The target is an HTH tetR-type domain-containing protein from Ktedonobacterales.

Target sequence: MLQTREDWIHAGLQALTASGVEGVKVETLAKELHISKGSFYHYWPDRATFLEALLADWEERGTRGVIDALEKIASPHERLQRLFEISFSSEKRLEAAIHHWANVDAAVAFRLSRVEEMRKAYITKLLCDMGRPFTQAREVARIYYLVYLGWVDWSQRNEYPPDELTDLYRSLLTYF

Starting binder sequence: MFSKKQIEVILEFAENPLKYSPDPELDEILDFAVEAAEIFAGGPLSEEEVKEFRKEAAEILEKR

Predicted complex (target, then binder):
Amino acid sequence: MLQTREDWIHAGLQALTASGVEGVKVETLAKELHISKGSFYHYWPDRATFLEALLADWEERGTRGVIDALEKIASPHERLQRLFEISFSSEKRLEAAIHHWANVDAAVAFRLSRVEEMRKAYITKLLCDMGRPFTQAREVARIYYLVYLGWVDWSQRNEYPPDELTDLYRSLLTYF
Amino acid sequence: MFSKKQIEVILEFAENPLKYSPDPELDEILDFAVEAAEIFAGGPLSEEEVKEFRKEAAEILEKR
């Protein structure tokens, strides 16, 4: 099994999404993966360290990974359009689960806040690259992020077809 | 490199999460500020640029 570490991470993130942090249990995940608990302790000494690895994976994929991908696009306008597609294009259940976890864990709240500020800094940079004055770009980035937070919350209770998402992107682009 | 106003905004991004961290050390604030500065620069800062930025940011923090 060449990808067992990543299998644990994926299963842990799925459990976090479905049942919250309390649902992330090593014995349950071992059964779902059809592998031994000993395999877990090869990678992590305890559950707390595993939970930190889940947060690190979420942060890397959802922030640094997105920034790196967008920076490969030469046009700032295309970067912003792509960012809208990423932000509003899919269900945000994991994001919402991280938010709920942060409500009851100060270390998670700190990590979430760092991620949020990094994301807003990048949106500010994008808007500056498009020609907006620095102070306006910062304010628009703050508004963008509030809209995104509303989307994360709203999408937990509401379902929408893919073509409505396209209309959402088009509408949001006219305001930003 | 960055104007004083730009550094003040960069520091805001660095400081906002520290409401969850009691008694943050100056180096912790400056580490986060360098990370934000690299986002604005579009890439890594040189060792000399980091030293200059940290000095300017620290001076702004001391005046508060």
């Amino acid at each position: 099994m060449l990808q067992t570490r990543e299998d644990w991470i994926h299963a842990g993130l799925q459990a976090l999404t479905a049942s919250g942090v309390e649902g992330v249990k090593v014995e349950t995940l071992a059964k779902e993966l059809h592998i031994s608990k000993g395999s877990f302790y090869h990678y992590w000494p305890d559950r707390a360290t595993f939970l930190e690895a889940l947060l690190a994976d979420w942060e890397e994929r959802g922030t640094r990974g997105v920034i790196d991908a967008l920076e490969k696009i030469a046009s700032p306008h295309e970067r912003l359009q792509r960012l809208f597609e990423i932000s509003f294009s899919s269900e945000k259940r994991l994001e919402a689960a991280i938010h709920h976890w942060a409500n009851v864990d100060a270390a998670v709240a700190f990590r979430l806040s760092r991620v949020e500020e990094m994301r807003k800094a990048y949106i500010t940079k994008l808007l500056c690259d498009m020609g907006r004055p620095f102070t306006q770009a910062r304010e628009v980035a703050r508004i963008y992020y509030l809209v995104y937070l509303g989307w994360v919350d709203w999408s937990q209770r509401n379902e929408y077809p893919p073509d409505e998402l396209t209309d959402l992107y088009r509408s949001l682009l006219t305001y930003f | 490199m960055f104007s004083k106003k730009q550094i003040e905004v960069i520091l805001e991004f660095a400081e906002n999460p520290l409401k969850y961290s009691p008694d943050p050390e100056l180096d912790e604030i400056l580490d986060f500020a360098v990370e934000a500065a690299e986002i604005f620069a579009g890439g890594p800062l040189s060792e000399e640029e980091v030293k200059e930025f940290r000095k300017e940011a620290a001076e702004i923090l001391e005046k508060r």

All structures and effects described here were predicted by computer, and none has been confirmed by experiment.

The first variant combined Q6E in the binder's first helix with F32A in its second. Gln6 had rested against target Phe134, and Phe32 against target Phe110 and Arg114. Computed binding went down. Glu6 still reached Phe134, but Ala32 made no lasting contact, so removal of the aromatic ring was the likelier cause.

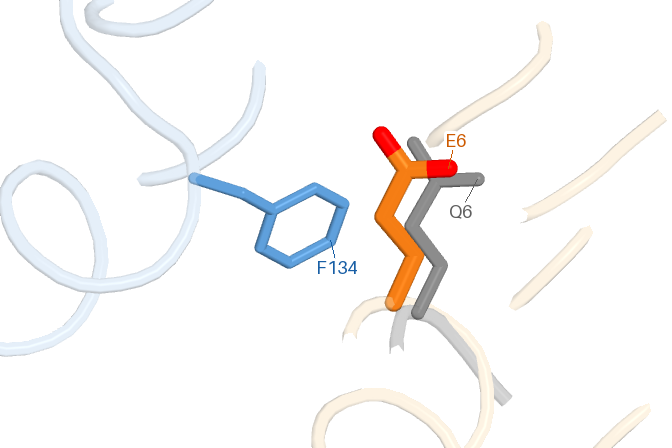
Q6E beside target Phe134, with the old side chain in gray, the new one in orange and target residues in blue. The close-ups each come from a single predicted structure, whose polar contacts are dashed; the text counts only contacts that most of the models share.

E12P, I39V and F40Y were applied together to the starting sequence. Glu12, in the first helix, had formed salt bridges with target Arg138 and Arg142. In the second helix, Ile39 had touched target Met118, Ala121 and Tyr122, and Phe40 had touched target Ala121, Thr124, Lys125 and Phe134. Predicted affinity decreased sharply, and the binder could not be placed reliably. Proline removes the charge and tends to disrupt a helix, although the other swaps may also have contributed.

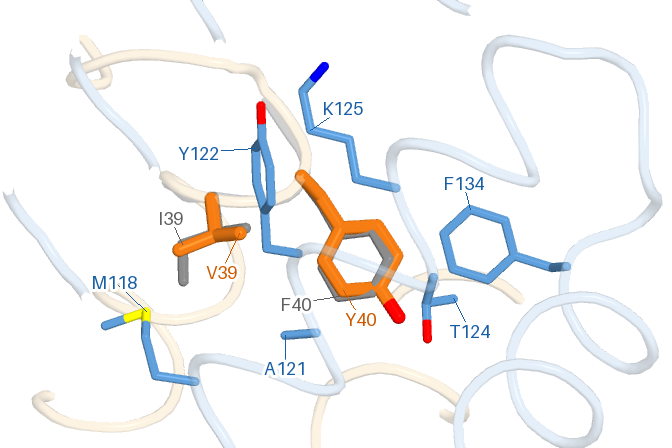
I39V and F40Y with target Met118, Ala121, Tyr122, Thr124, Lys125 and Phe134.

N16D and K19E altered the end of the first helix, where Asn16 had hydrogen-bonded to target Glu117 and Lys19 had grazed target Ser113. This variant was predicted to bind more weakly. Asp16 put a negative charge next to Glu117, probably turning a hydrogen bond into repulsion, and Glu19 had no consistent partner. Binder Glu12 and Phe13 settled against target Arg138, but the salt bridge to Arg142 was lost.

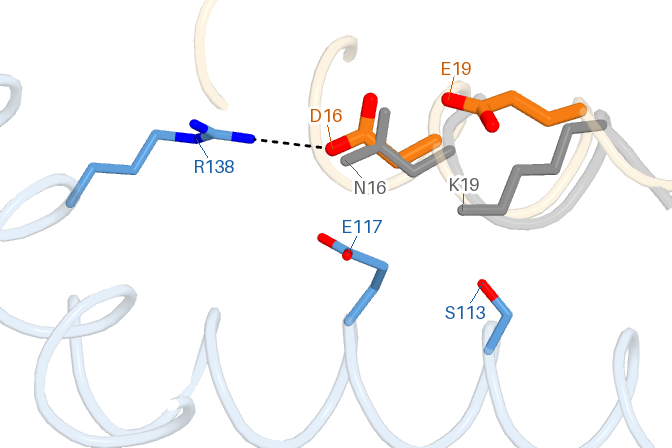
N16D and K19E with target Ser113, Glu117 and Arg138.

The next variant carried P17E and F32Y. Pro17 had nestled among target Phe110, Ser113, Arg114 and Glu117, with binder Phe32 sharing Phe110 and Arg114. Computed binding went down steeply, leaving no dependable model of the complex. A flexible, acidic side chain near Glu117 was plausibly a poor substitute for the compact proline ring, though the effect of Tyr32 could not be separated.

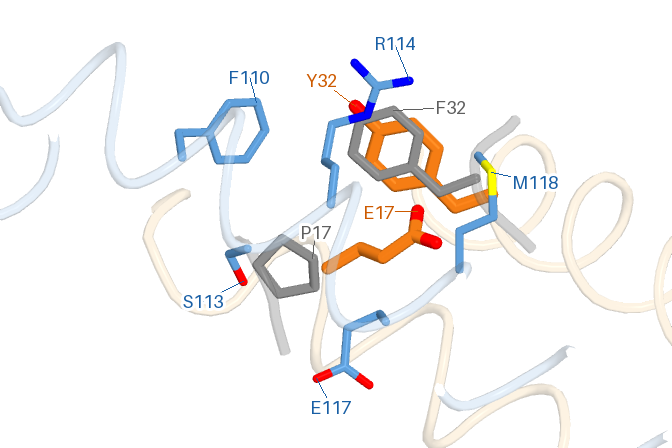
P17E and F32Y with target Phe110, Ser113, Arg114, Glu117 and Met118.

E12W and P17Y placed large aromatic residues in the first helix, replacing the glutamate that paired with target Arg138 and Arg142 and the proline that lay against target Phe110 and its neighbors. The variant was predicted to bind much more weakly, and its position on the target was uncertain. Tryptophan cannot form salt bridges, and tyrosine may have been too bulky for the proline's site.

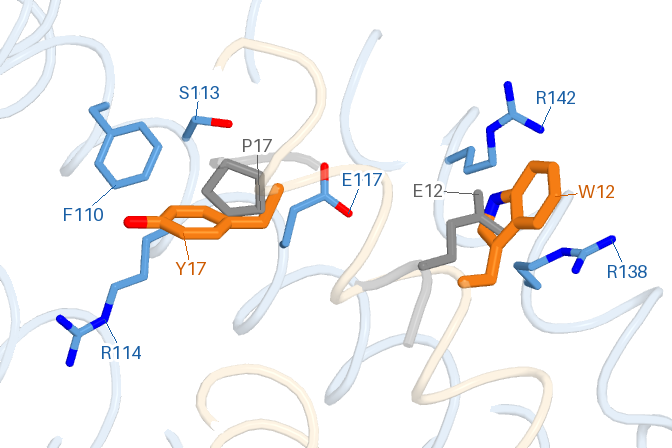
P17Y and E12W with target Phe110, Ser113, Arg114, Glu117, Arg138 and Arg142.

Q6E and P17E were then paired, changing the binder's contact with target Phe134 and its contacts with target Phe110, Ser113, Arg114 and Glu117, respectively. Predicted affinity decreased greatly, and no credible binding arrangement emerged. The earlier variant with Q6E had kept its placement, whereas every variant lacking Pro17 had lost it, which pointed to the proline swap as the main cause.

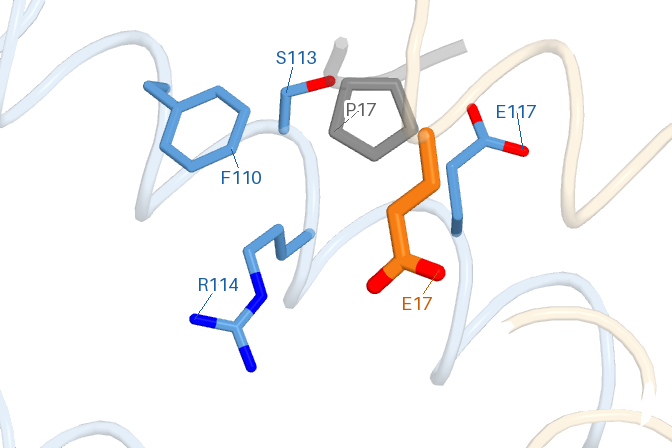
P17E with target Phe110, Ser113, Arg114 and Glu117.

Y20I and F40Q each replaced an aromatic residue. Tyr20, in the loop after the first helix, had leaned on target Ala109, Phe110 and Ser113, while Phe40 had covered the patch formed by target Ala121, Thr124, Lys125 and Phe134. Computed binding went far down, and the complex could not be modelled with confidence. Polar glutamine was probably ill suited to the nonpolar surfaces around position 40, although the loop swap may have added to the loss.

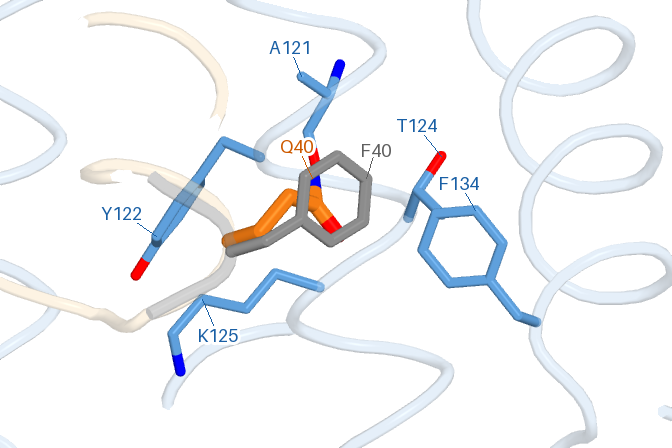
F40Q with target Ala121, Tyr122, Thr124, Lys125 and Phe134.

Another variant combined F13N with F40D. Phe13, in the first helix, had contacted target Glu117, Lys120 and Ala121, the last of which also touched binder Phe40. A large decrease in predicted affinity followed, again without a reliable placement. Exchanging both rings for short polar groups likely removed much of the hydrophobic surface that closed over Ala121.

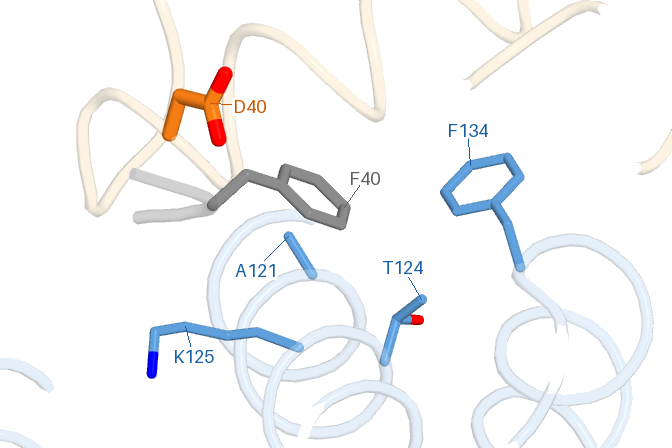
F40D with target Ala121, Thr124, Lys125 and Phe134.

F32G removed the ring that lay on target Phe110 and Arg114, and G42Q added a side chain in the loop after the second helix, where Gly42 had only brushed target Lys125. The pair was predicted to bind more weakly. Gln42 reached target Glu71 and Lys125, but Gly32 held no stable contact. As with Ala32, the missing ring was a likely cause, and glycine may also have loosened the helix.

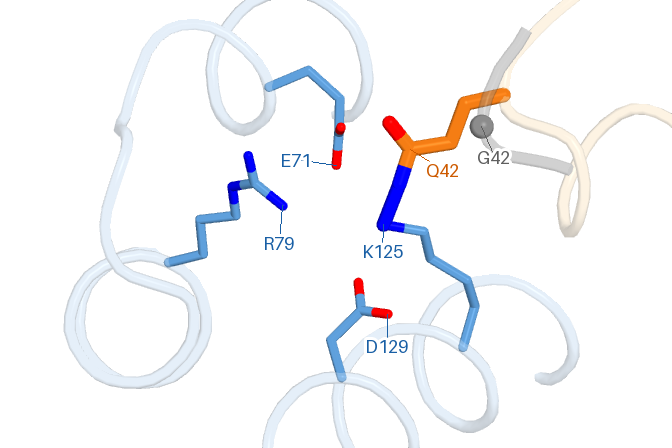
G42Q with target Glu71, Arg79, Lys125 and Asp129.

F13L was tested with E28M. Phe13 had lain across target Glu117, Lys120 and Ala121, while Glu28, in the second helix, had made only marginal contact with target Phe110. Computed binding went down substantially. Leu13 kept Glu117 and Ala121 but lost Lys120, Met28 did not engage the target, and binder Glu12 lost its salt bridge to Arg142. Hydrophobicity alone thus seemed insufficient at position 13, where a broad, flat ring may fit better, although E28M was not tested separately.

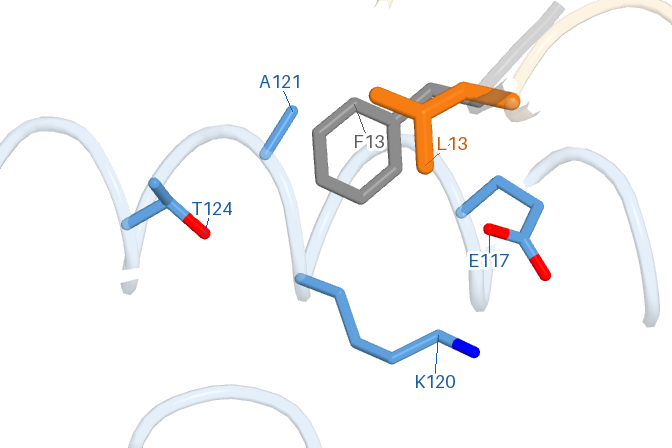
F13L with target Glu117, Lys120, Ala121 and Thr124.

K5E, Y20R and E35D were introduced together. Lys5, in the first helix, had skimmed target Phe134 and Thr135, and Tyr20 had rested on target Ala109, Phe110 and Ser113. Glu35, in the second helix, had formed salt bridges with target Arg64 and Arg114 and touched Met118. Predicted affinity increased, and this variant became the parent sequence. Glu5 lay against Thr135, Arg20 made no persistent contact, and the shorter Asp35 retained Arg114 and Met118 but not Arg64. Binder Phe13 gained target Arg138, while Glu12 lost Arg142. These contacts did not readily explain the gain, but they suggested that Tyr20 and the bridges to Arg64 and Arg142 were dispensable.

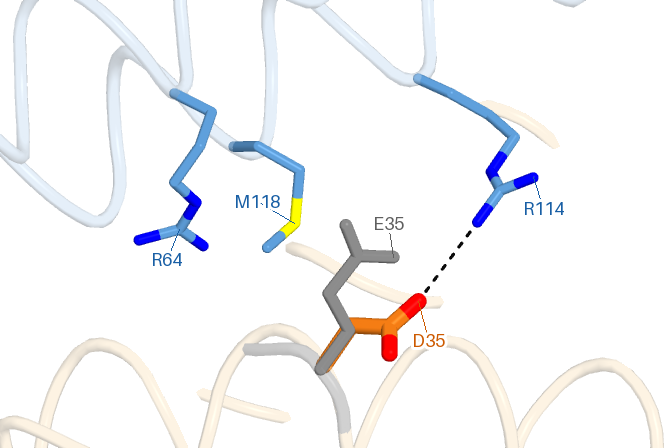
E35D with target Arg64, Arg114 and Met118.

V9D and A36I were made in this new parent sequence. Val9, in the first helix, had contacted target Phe134 and Arg138, whereas Ala36, in the second, had scarcely reached target Met118. The variant was predicted to bind more tightly, and both swaps were carried forward. Asp9 touched only Phe134, while Ile36 fitted against Met118 and Ala121. Binder Phe13 shifted from target Glu117 toward Phe134, Phe32 gained Glu117 and Met118, and Glu5 and Gln6 lost their contacts. Isoleucine plausibly filled a hydrophobic gap left by alanine, though Asp9 may also have benefited from the nearby positive charge of Arg138.

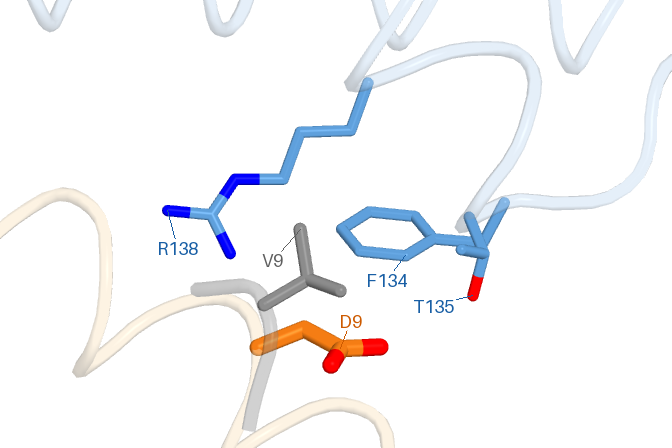
V9D with target Phe134, Thr135 and Arg138.

E12D shortened the side chain that paired with target Arg138, and F40W enlarged the ring that sat on target Ala121, Thr124, Lys125 and Phe134. Computed binding went down sharply. Asp12 preserved the salt bridge, but Trp40 touched only Thr124 and Phe134. Binder Ile39 also lost target Ala121 while gaining Ile67. The larger ring may have pushed the end of the second helix away from Ala121.

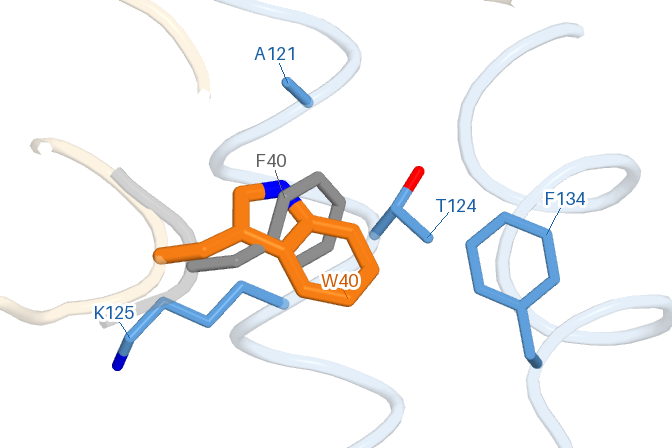
F40W with target Ala121, Thr124, Lys125 and Phe134.

L18Y and R20S changed the end of the first helix and the adjoining loop. Leu18 had touched target Phe110, and Arg20 had made only glancing contact with target Ala109 and Ser113. Computed binding went up, making this variant the parent sequence. Tyr18 remained on Phe110, and Ser20 had no regular partner. An aromatic ring may suit Phe110 better than leucine does, and dropping a long, little-used charged side chain may also have helped, but the contacts did not distinguish these explanations.

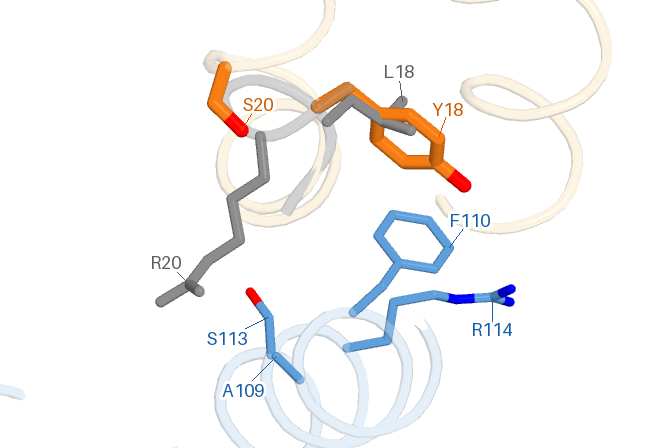
L18Y and R20S with target Ala109, Phe110, Ser113 and Arg114.

D9N, E12A and F40Y came next. Asp9 had touched target Phe134, Glu12 had paired with target Arg138, and Phe40 had occupied its patch between target Ala121 and Phe134. Predicted affinity decreased relative to the parent sequence. Asn9 kept Phe134, but Ala12 only grazed Arg138. Tyr40 hydrogen-bonded to the backbone of Ala121 and stayed against Ala121 and Lys125, but lost Thr124 and Phe134. Binder Ile36 and Ile39 both left Ala121, and Ile36 also left target Met118. The new hydrogen bond apparently did not make up for the lost salt bridge and looser hydrophobic packing.

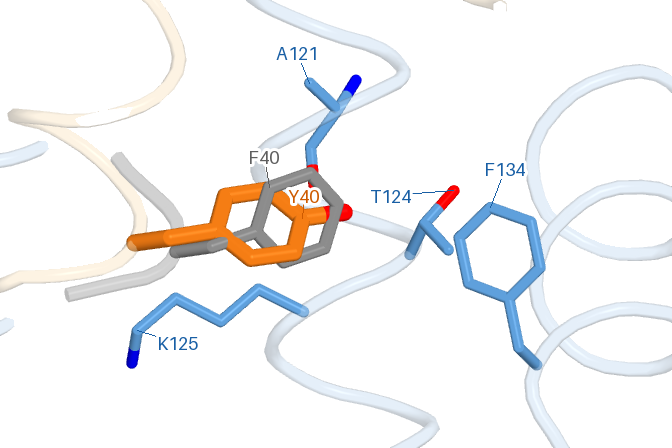
F40Y with target Ala121, Thr124, Lys125 and Phe134.

Y18L, F32G and I39V each made a side chain smaller. Tyr18 had contacted target Phe110, Phe32 had spanned target Arg114, Glu117 and Met118, and Ile39 had touched target Ile67, Met118, Ala121 and Tyr122. This variant was predicted to bind more weakly. Leu18 kept Phe110, Gly32 only brushed Arg114, and Val39 lost Ile67 and Met118. Binder Phe13 also lost target Thr124 and Phe134. A new salt bridge from Asp9 to target Arg138 and a contact from Asp35 to Met118 seemingly could not offset the reduced nonpolar packing.

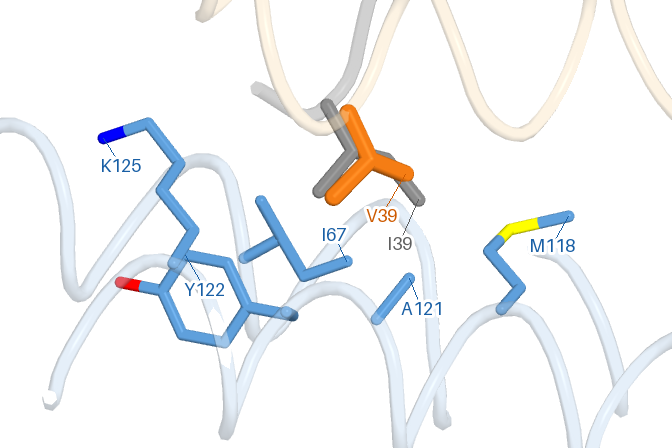
I39V with target Ile67, Met118, Ala121, Tyr122 and Lys125.

The best design overall was the variant that introduced L18Y and R20S. It differed from the start by K5E, V9D, L18Y, Y20S, E35D and A36I, had a confidently modelled interface, and was predicted to bind far more tightly than the starting binder.

Final binder sequence: MFSKEQIEDILEFAENPYKSSPDPELDEILDFAVDIAEIFAGGPLSEEEVKEFRKEAAEILEKR

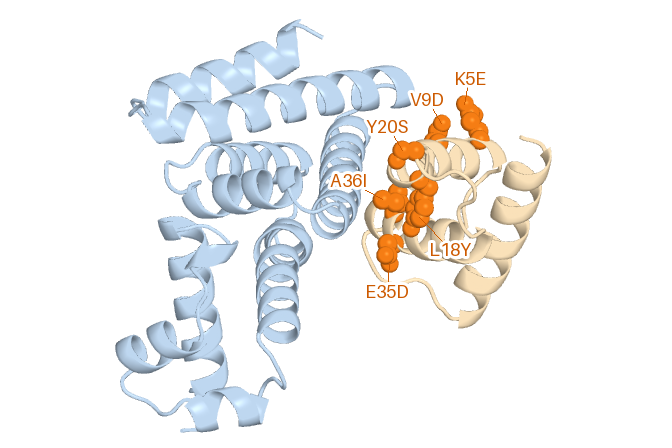
The final complex, with the target in pale blue, the binder in pale orange and side chains that differ from the start as orange spheres.

Because swaps were always made in groups, the preferences at single positions remained inferences. The predictions favored a hydrophobic core laid over the target helix running from Phe110 to Lys125. Binder positions 13 and 40 were best served by phenylalanine, reaching target Ala121, Thr124 and Phe134, with isoleucine at 36 and 39 against Met118 and Ala121. Toward the other end, they favored Phe32 over target Arg114 and Met118, the compact Pro17 between Phe110 and Glu117, and Tyr18 on Phe110. Around this core, they favored acidic residues at 12 and 35 for target Arg138 and Arg114, and a neutral hydrogen-bonding residue at 16 for Glu117. Asp9 was accommodated beside Phe134, and position 20 needed no target contact. The predictions argued against an acidic residue facing Glu117, replacing Pro17, shrinking the side chains at 13, 32 or 39, removing the charge at 12, and placing a polar residue or a larger ring at 40.